The target is 5-carboxymethyl-2-hydroxymuconate delta-isomerase from Pseudomonadota.

Target sequence: MPNLVMEYTQPIEERVNVQGLLQDLHQSMIDSGLFEASSVKSRALRCHTWLVGEHEDDVDFIHLTVELLSGAPKNKSVPCLET

Starting antibody Fv, numbered sequentially along each chain: VH: EVQLQESGPSLVKPSQTLSLTCSVTGDSVTRNSWSWIRKFPGNKLEYMGYIRSDGSAYYHPSLKSRISITRDTSKNQHYLQLSSVTTEDTATYYCANRQLEYWGEGTLVTVSA VL: DIVLTQSPATLSVTPGDSVSLSCRASQSLSLLLHWYQQKSHESPRLLIKYAPFRNSGIPSRFSGSGSGTDFTLSINSVETEDFGMYFCQQAITRLFTFGGGTKLEIK

Predicted structure:
């Protein structure tokens, strides 16, 4: 069963429609033809605390994970998400 | 449908303050964040800053000493003030929503003696 | 500051040609890259949001791809109304930056 997980730093909400982006990504998974539509599950997780490299603040990110097999995640390597 | 319209003078003298108004219809200035962008001769776009729904504003560091973005919630308008202008501030000025989905028509402001 | 480098600076094409425009970022944007079209005497128009997703009302001949630092806008079968400037814009930082633009012009 494919699971799409979008992790994002909290300030992203100010400039990104998180629900809308998640809906678009979810639909891309369905439109790929690789999965039964009813089996695709997508969620967004807000990060309240994060670190990036040697920076201690002011750096945001979004991280996408798709779990396809035996629970092993595949980050952005799913062809349907690259379209 | 959100619509935005810039208004203000098209000619400003050096050292004066450039003042522009953005009138918003189809949304409330208190429900979203609103942006100012300018386009220089030669097609260079600069994001100048934005005002949040709570009235706080954030500015491009190069403009921070000269820029003010404010709003009037009763008129559903937000405003750009840029002080101590020079000819380098000659540009087309746009207002937009935060996500830059909706843009005003733009207004050319020329700074000239 | 995040620098967006667009290439080529100018594309000269005949209507009906297919083209690709490049935008490269100085650091990762994840998917937070948008594409705008600006024709003469008009405001910028949002074409593509969040890397591949077309904005409402945008013709299907426009498509976006890429993630991280390397992004592409593709126009399949250019039409006469497509000539103009194209800009990319990053939204990963609070204060957005734009690419220098690609001019699409008739050959």
């Amino acid at each position: 069963m494919p699971n799409l997980v979008m992790e994002y730093t909290q300030p992203i909400e100010e400039r990104v429609n998180v629900q809308g982006l998640l809906q678009d990504l979810h639909q891309s998974m369905i439109d790929s033809g690789l999965f039964e539509a009813s089996s695709v599950k997508s969620r967004a997780l807000r990060c309240h605390t994060w670190l990036v490299g040697e920076h201690e603040d002011d750096v945001d990110f979004i991280h996408l994970t798709v779990e396809l097999l035996s629970g092993a995640p595949k980050n952005k390597s799913v062809p349907c998400l690259e379209t | 449908e959100v619509q935005l319209q810039e208004s203000g003078p098209s000619l400003v003298k050096p050292s004066q303050t450039l003042s522009l108004t953005c009138s918003v219809t189809g949304d409330s200035v208190t429900r979203n964040s609103w942006s100012w962008i300018r386009k220089f001769p030669g097609n260079k776009l600069e994001y100048m800053g934005y005002i949040r729904s709570d009235g706080s504003a954030y500015y491009h560091p190069s403009l921070k000493s000269r820029i003010s973005i404010t709003r009037d919630t009763s008129k559903n308008q937000h405003y750009l003030q840029l002080s101590s202008v020079t000819t380098e501030d000659t540009a087309t000025y746009y207002c937009a929503n935060r996500q830059l989905e909706y843009w005003g028509e733009g207004t050319l402001v020329t700074v000239s003696a | 500051d995040i620098v967006l480098t667009q290439s080529p600076a100018t594309l000269s094409v005949t209507p009906g040609d297919s083209v690709s425009l490049s935008c490269r970022a100085s650091q990762s944007l994840s998917l937070l890259l948008h594409w705008y079209q600006q024709k003469s005497h008009e405001s910028p128009r949002l074409l593509i949001k969040y890397a591949p997703f077309r904005n409402s009302g945008i013709p299907s001949r426009f498509s976006g791809s890429g993630s991280g630092t390397d992004f592409t806008l593709s126009i399949n079968s250019v039409e006469t109304e497509d000539f103009g400037m194209y800009f990319c814009q990053q939204a990963i930082t609070r204060l957005f930056t734009f690419g220098g633009g690609t001019k699409l012009e008739i050959k």

All structures and changes in binding described here were computed from modelled interfaces, not measured.

## Variant 1: VH 99 and VL 52

VH Q99K + VL P52I was predicted to impair binding severely. VH Q99, in CDR-H3, had only grazed target E14 and R15, and VL P52, in CDR-L2, had no consistent contact. The variant could not be placed reliably on the target, so there were no new contacts to explain the result or to implicate either edit. The starting design remained the incumbent.

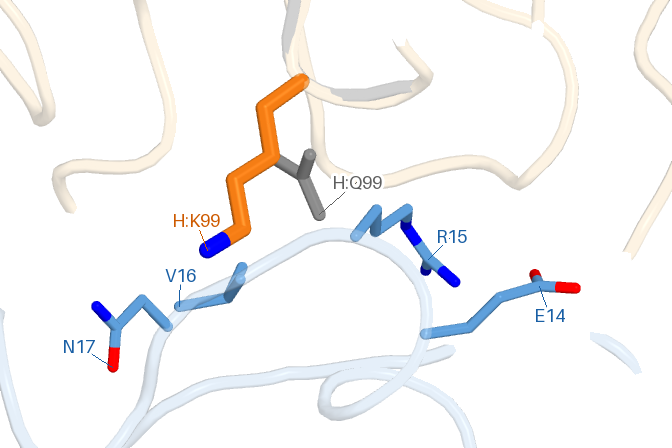
VH Q99K near target E14, R15, V16 and N17, with the variant laid onto the earlier pose, the old side chain in gray, the new one in orange and target residues in blue. These views use one predicted model apiece and draw its polar contacts as dashes; the text follows the consensus of the predictions, so the two can differ.

## Variant 2: VL 93 and 96

For VL T93P + VL F96Y, both in CDR-L3, the predicted effect was negative. The proline kept the backbone hydrogen bond to target R15 and added contact with target V16, but the tyrosine lost the phenylalanine's hold on R15, and the Fv bound in a different pose. A stiffer loop or an extra hydroxyl could each have disturbed the fit around that arginine. Neither edit was kept.

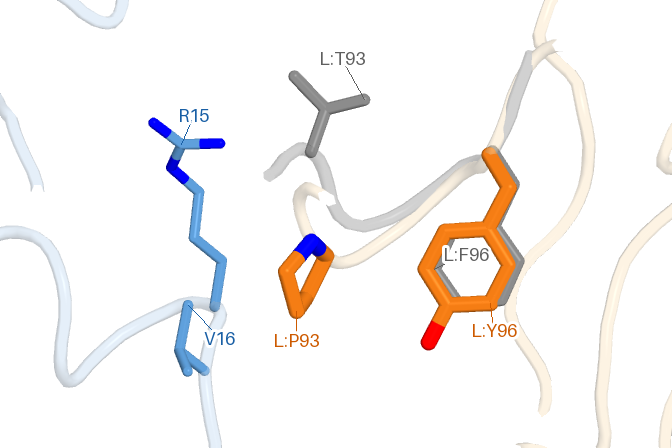
VL T93P + VL F96Y beside target R15 and V16, with the old binder laid onto the new pose.

## Variant 3: VH 52 and VL 93

VH R52K + VL T93S outperformed the incumbent in silico. The contacts did not explain why. VH R52, in CDR-H2, had formed a salt bridge with target E14, whereas the lysine found no steady partner. VL S93 only brushed target R15, where the threonine had made a backbone hydrogen bond. VH Y50 also lost its hydrogen bond to E14, although VH R98 now rested against that glutamate. Both edits were carried forward in the new incumbent.

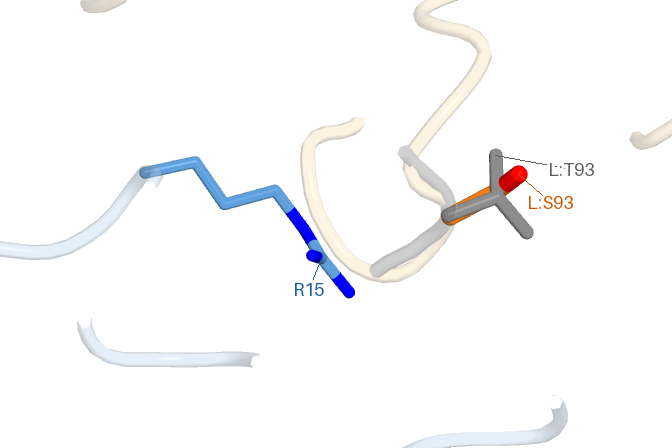
VL T93S next to target R15.

## Variant 4: VL 92 and 94

VL I92S + VL R94K was expected to reduce affinity. Serine preserved the backbone hydrogen bond to target R15 but gave up the isoleucine's contact with target D60. VL 94 stayed peripheral, with the lysine skimming target R15 and D58. VH Y50 regained its hydrogen bond to target E14, yet the pair was dropped. A plausible reading is that VL 92 contributes side-chain bulk as well as a backbone bond.

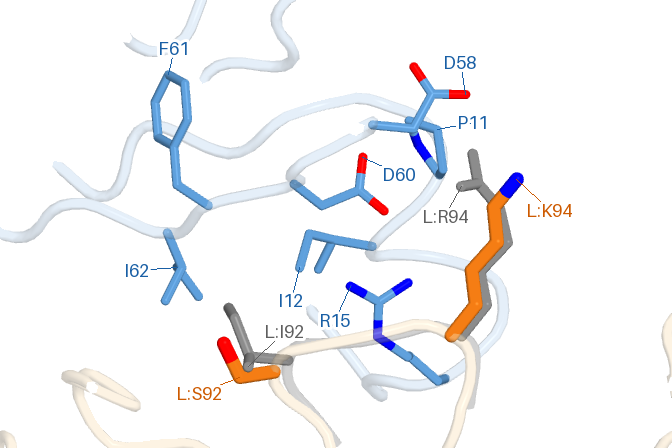
VL I92S + VL R94K among target residues including R15, D58, D60 and F61.

## Variant 5: VL 32 and 53

VL L32W + VL F53Y was predicted to destabilize the complex greatly. VL L32, in CDR-L1, had nestled against target V16 and I62, while VL F53, in CDR-L2, lay across L21, D24 and L25 on a target helix. The variant had no trustworthy binding mode. Tryptophan may have been too large, or the tyrosine hydroxyl unwelcome on a largely nonpolar patch. The incumbent stood.

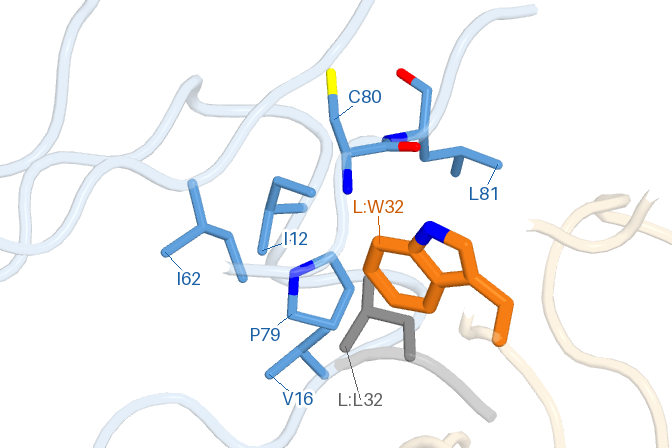
VL L32W with nearby target residues including I12, V16 and I62.

## Variant 6: VL 50 and 94

VL Y50H + VL R94K left predicted binding essentially unchanged. VL Y50, in CDR-L2, had contacted target V16 and L21 and hydrogen-bonded to the backbone of target N17. Histidine retained only the L21 contact, so a smaller ring seemed an adequate substitute. VL K94 just touched target R15, as the arginine had. Its presence in this neutral pair made VL I92S the likelier liability in variant 4. Neither edit was adopted.

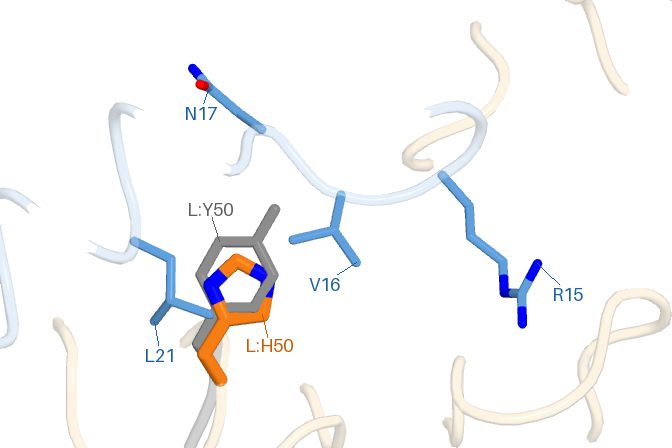
VL Y50H beside target R15, V16, N17 and L21.

## Variant 7: VH 99 and VL 30

VH Q99D + VL S30I underperformed by a wide margin in silico. VL S30, in CDR-L1, had hydrogen-bonded to the backbone of I62 on a target strand. Isoleucine still touched I62 but had no hydroxyl for that bond. The aspartate merely grazed target R15, and its charge may have been a poor neighbor for target E14.

The pose shifted, and VH R98 lost both its packing and its salt bridge with E14. VH K52 picked up a salt bridge there and VH Y50 traded packing for a hydrogen bond, apparently without making up the loss. The pair was discarded.

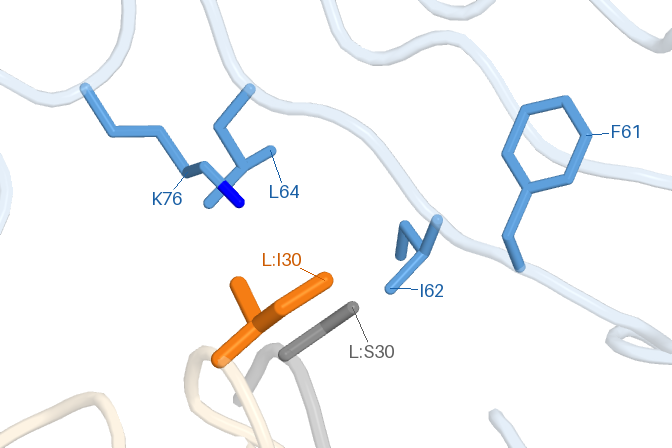
VL S30I near target F61, I62, L64 and K76.

## Variant 8: VL 50 and 53

The predicted effect of VL Y50K + VL F53H was strongly negative. The original aromatic rings had together covered target V16, L21, D24 and L25, and without them no dependable pose emerged. A charged chain and a more polar ring were probably poor covers for this mostly hydrophobic surface. The incumbent was retained.

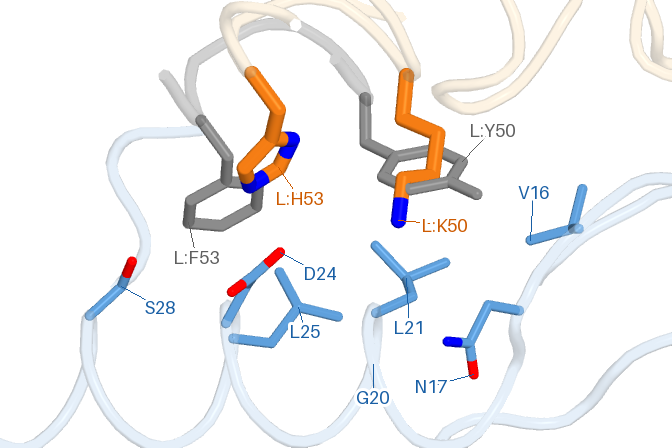
VL Y50K + VL F53H facing target residues including V16, N17, L21, D24 and L25.

## Variant 9: VH 98 and VL 30

VH R98K + VL S30Y was expected to reduce affinity sharply. VH R98, in CDR-H3, had lain against target E14 and R15, forming a salt bridge with the former despite the like charge of the latter. Lysine keeps the charge but lacks arginine's broad, flat tip, and tyrosine is far too long to mimic serine's bond to the target I62 backbone. Either could have mattered, but the modelled placement was too uncertain to tell. Neither was carried forward.

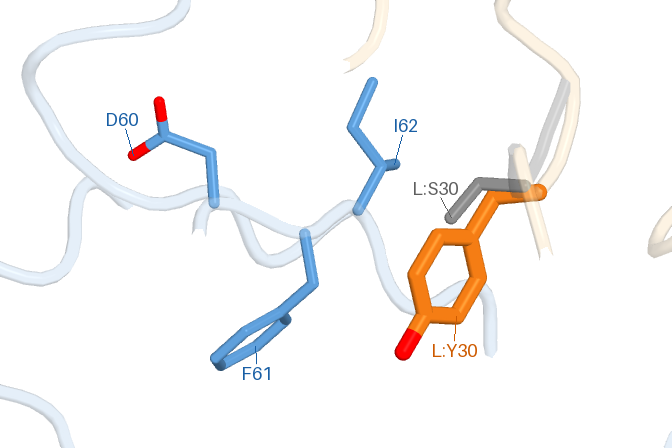
VL S30Y near target D60, F61 and I62, with the variant laid onto the earlier pose.

## Variant 10: VH 99 and VL 31

VH Q99K + VL L31I was predicted to improve binding. Where the glutamine had scarcely met the target, the lysine lay along R15, V16 and N17. In CDR-L1, isoleucine kept the leucine's contact with target L64 and reached target L21 too, linking a strand and a helix. VL I92 lost its contact with target D60.

Both edits extended the packing, so neither could claim the gain alone. VH Q99K had also been part of variant 1, so its effect evidently depended on the surrounding sequence. This variant became the incumbent.

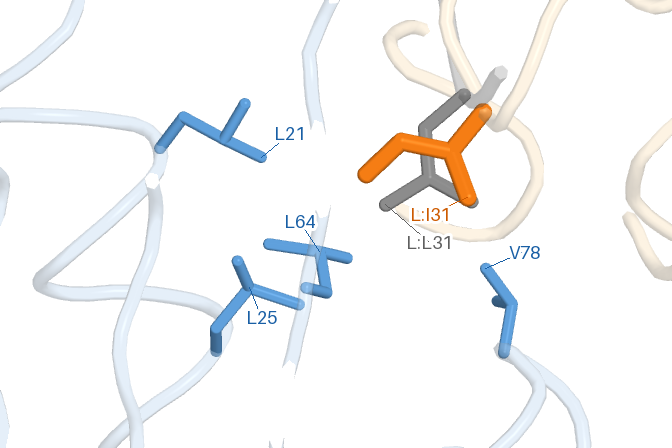
VL L31I among target L21, L25, L64 and V78.

## Variant 11: VH 33 and 98

VH S33A + VH R98G underperformed in silico. VH S33, in CDR-H1, had only a glancing contact with target E14, and alanine had none that persisted. Glycine erased everything VH R98 had offered target E14 and R15, which looked the larger loss. VH K52 formed a salt bridge with E14 instead, but the backbone hydrogen bond from VL S93 to R15, present in this incumbent, disappeared. The edits were set aside.

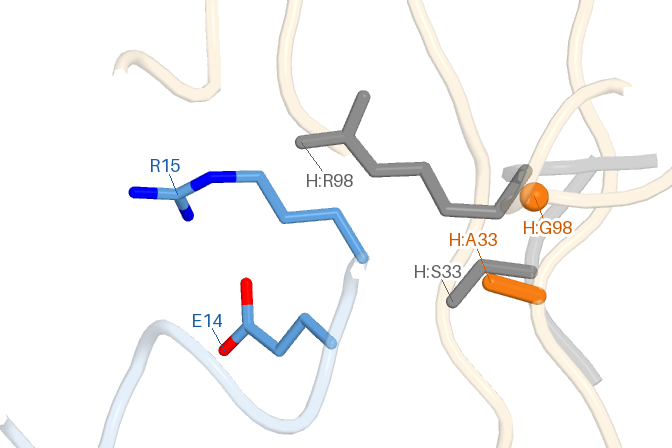
VH S33A + VH R98G beside target E14 and R15.

## Variant 12: VH 33 and 52

With VH S33A + VH K52R, expected affinity stayed about level. Alanine again gave up the faint contact with target E14, while the restored arginine recovered the salt bridge that the lysine lacked. Unless the two effects cancelled, that extra bridge added little with VH R98 already in place. The result also pointed to VH R98G as the main cost in variant 11. The incumbent did not change.

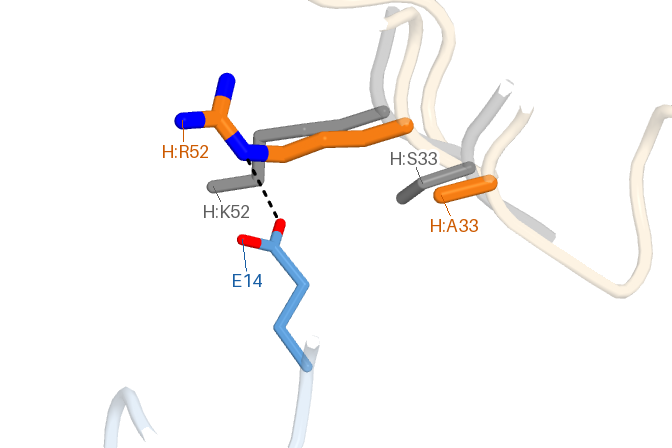
VH S33A + VH K52R next to target E14.

## Variant 13: VH 99 and VL 30

VH K99A + VL S30M was predicted to impair binding heavily. Alanine barely reached target R15, abandoning the lysine's stretch along R15, V16 and N17. Methionine leaned on target I62 but could not replace serine's hydrogen bond to its backbone. VH K52 gained packing and a salt bridge at target E14, while VH R98 stopped packing there. With both edited sites losing interactions, the cost could not be apportioned, and the pair was rejected.

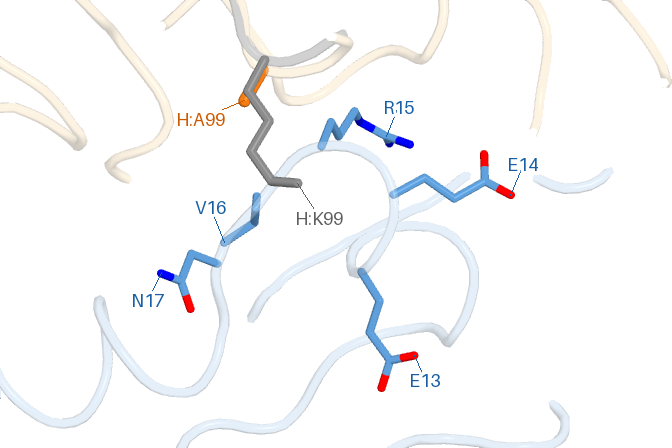
VH K99A alongside target E13 through N17.

## Variant 14: VL 50 and 91

VL Y50K + VL A91S was expected to destabilize the complex substantially. VL Y50 had covered target V16 and L21 and bonded to the N17 backbone, and VL A91, in CDR-L3, had made a backbone hydrogen bond to target R15. No credible pose was found. Serine could in principle keep that bond, and variant 8 had also carried VL Y50K, so suspicion fell on the lysine, although it was never tested alone. The incumbent held.

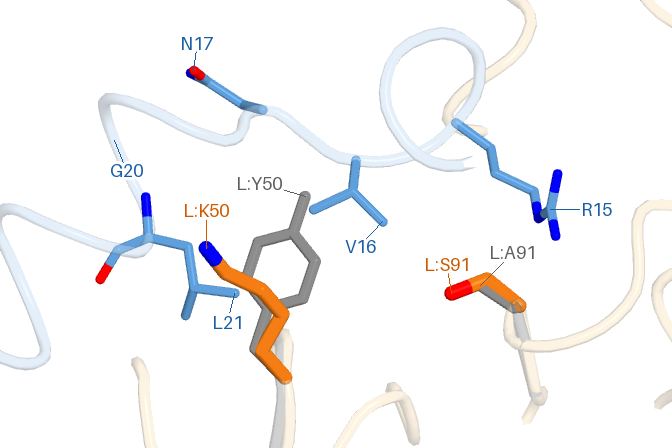
VL Y50K + VL A91S near target R15, V16, N17, G20 and L21, with the variant laid onto the earlier pose.

## Variant 15: VH 98 and VL 52

The predicted effect of VH R98G + VL P52I was negative. As in variant 11, glycine lost the contacts with target E14 and R15, VH K52 took up a salt bridge with E14, and VL S93 lost its backbone bond to R15. The repeated pattern suggested that the arginine is hard to replace. VL I52 reached target L81, where proline had no lasting contact, and its fit here left the collapse of variant 1 unexplained. Neither edit was kept.

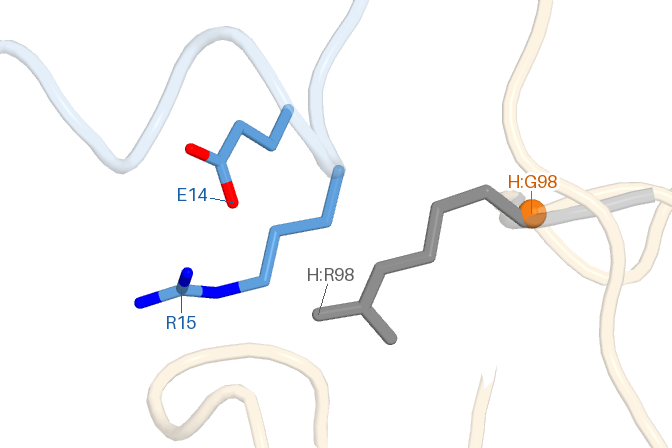
VH R98G beside target E14 and R15.

## Variant 16: VH 33 and VL 31

VH S33T + VL I31M fell far behind the incumbent in silico. Threonine lost the serine's light touch on target E14, and methionine kept target L64 but let go of L21. The pose shifted, separating VH R98 from its packing against target R15 and VL I92 from target F61. A flexible methionine may have braced this site less well than a branched side chain, though the bulkier threonine could also have contributed. The pair was not adopted.

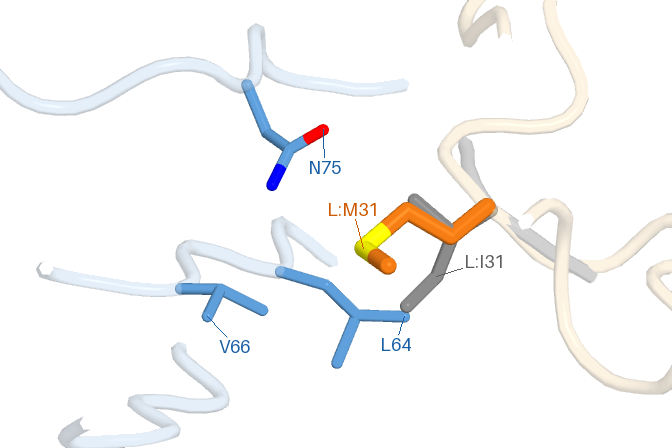
VL I31M near target L64, V66 and N75, with the old binder laid onto the new pose.

## What the target wants

The best design was variant 10, carrying VH R52K + VH Q99K + VL L31I + VL T93S. It was predicted to bind far better than the starting Fv, with a confidently modelled interface.

Final sequence: VH: EVQLQESGPSLVKPSQTLSLTCSVTGDSVTRNSWSWIRKFPGNKLEYMGYIKSDGSAYYHPSLKSRISITRDTSKNQHYLQLSSVTTEDTATYYCANRKLEYWGEGTLVTVSA VL: DIVLTQSPATLSVTPGDSVSLSCRASQSLSILLHWYQQKSHESPRLLIKYAPFRNSGIPSRFSGSGSGTDFTLSINSVETEDFGMYFCQQAISRLFTFGGGTKLEIK

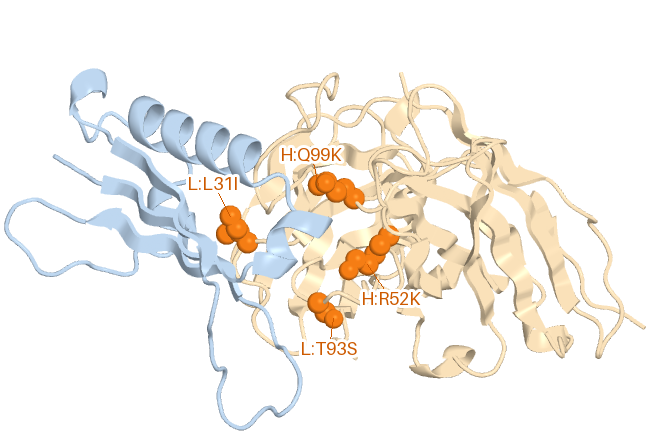
The whole final complex, with the target in pale blue, the binder in pale orange and side chains that differ from the start as orange spheres.

Because edits came in pairs, preferences at single positions are inferences. Around target E14 through N17, the predictions favored long, basic CDR-H3 side chains: arginine at VH 98 to pair with E14, and lysine at VH 99 to lie along R15, V16 and N17. VH Y50 also rested against E14, while a further salt bridge from VH 52 seemed optional. Target R15 was held by the backbone of VL 91 to 93 and by VL F96, with a bulky isoleucine at VL 92 reaching target F61.

Over the hydrophobic surface of target V16, L21, L25, I62 and L64, the predictions favored branched aliphatic residues at VL 31 and 32, phenylalanine at VL 53, and tyrosine or histidine at VL 50. At VL 30 they favored a small serine bonded to the target I62 backbone, as every variant with a larger residue there fared much worse.

The predictions argued against shortening VH 98 or 99, placing an acid at VH 99, or putting lysine at VL 50. They also disfavored the pairs that enlarged VL 32 and 53 or introduced proline and tyrosine into CDR-L3.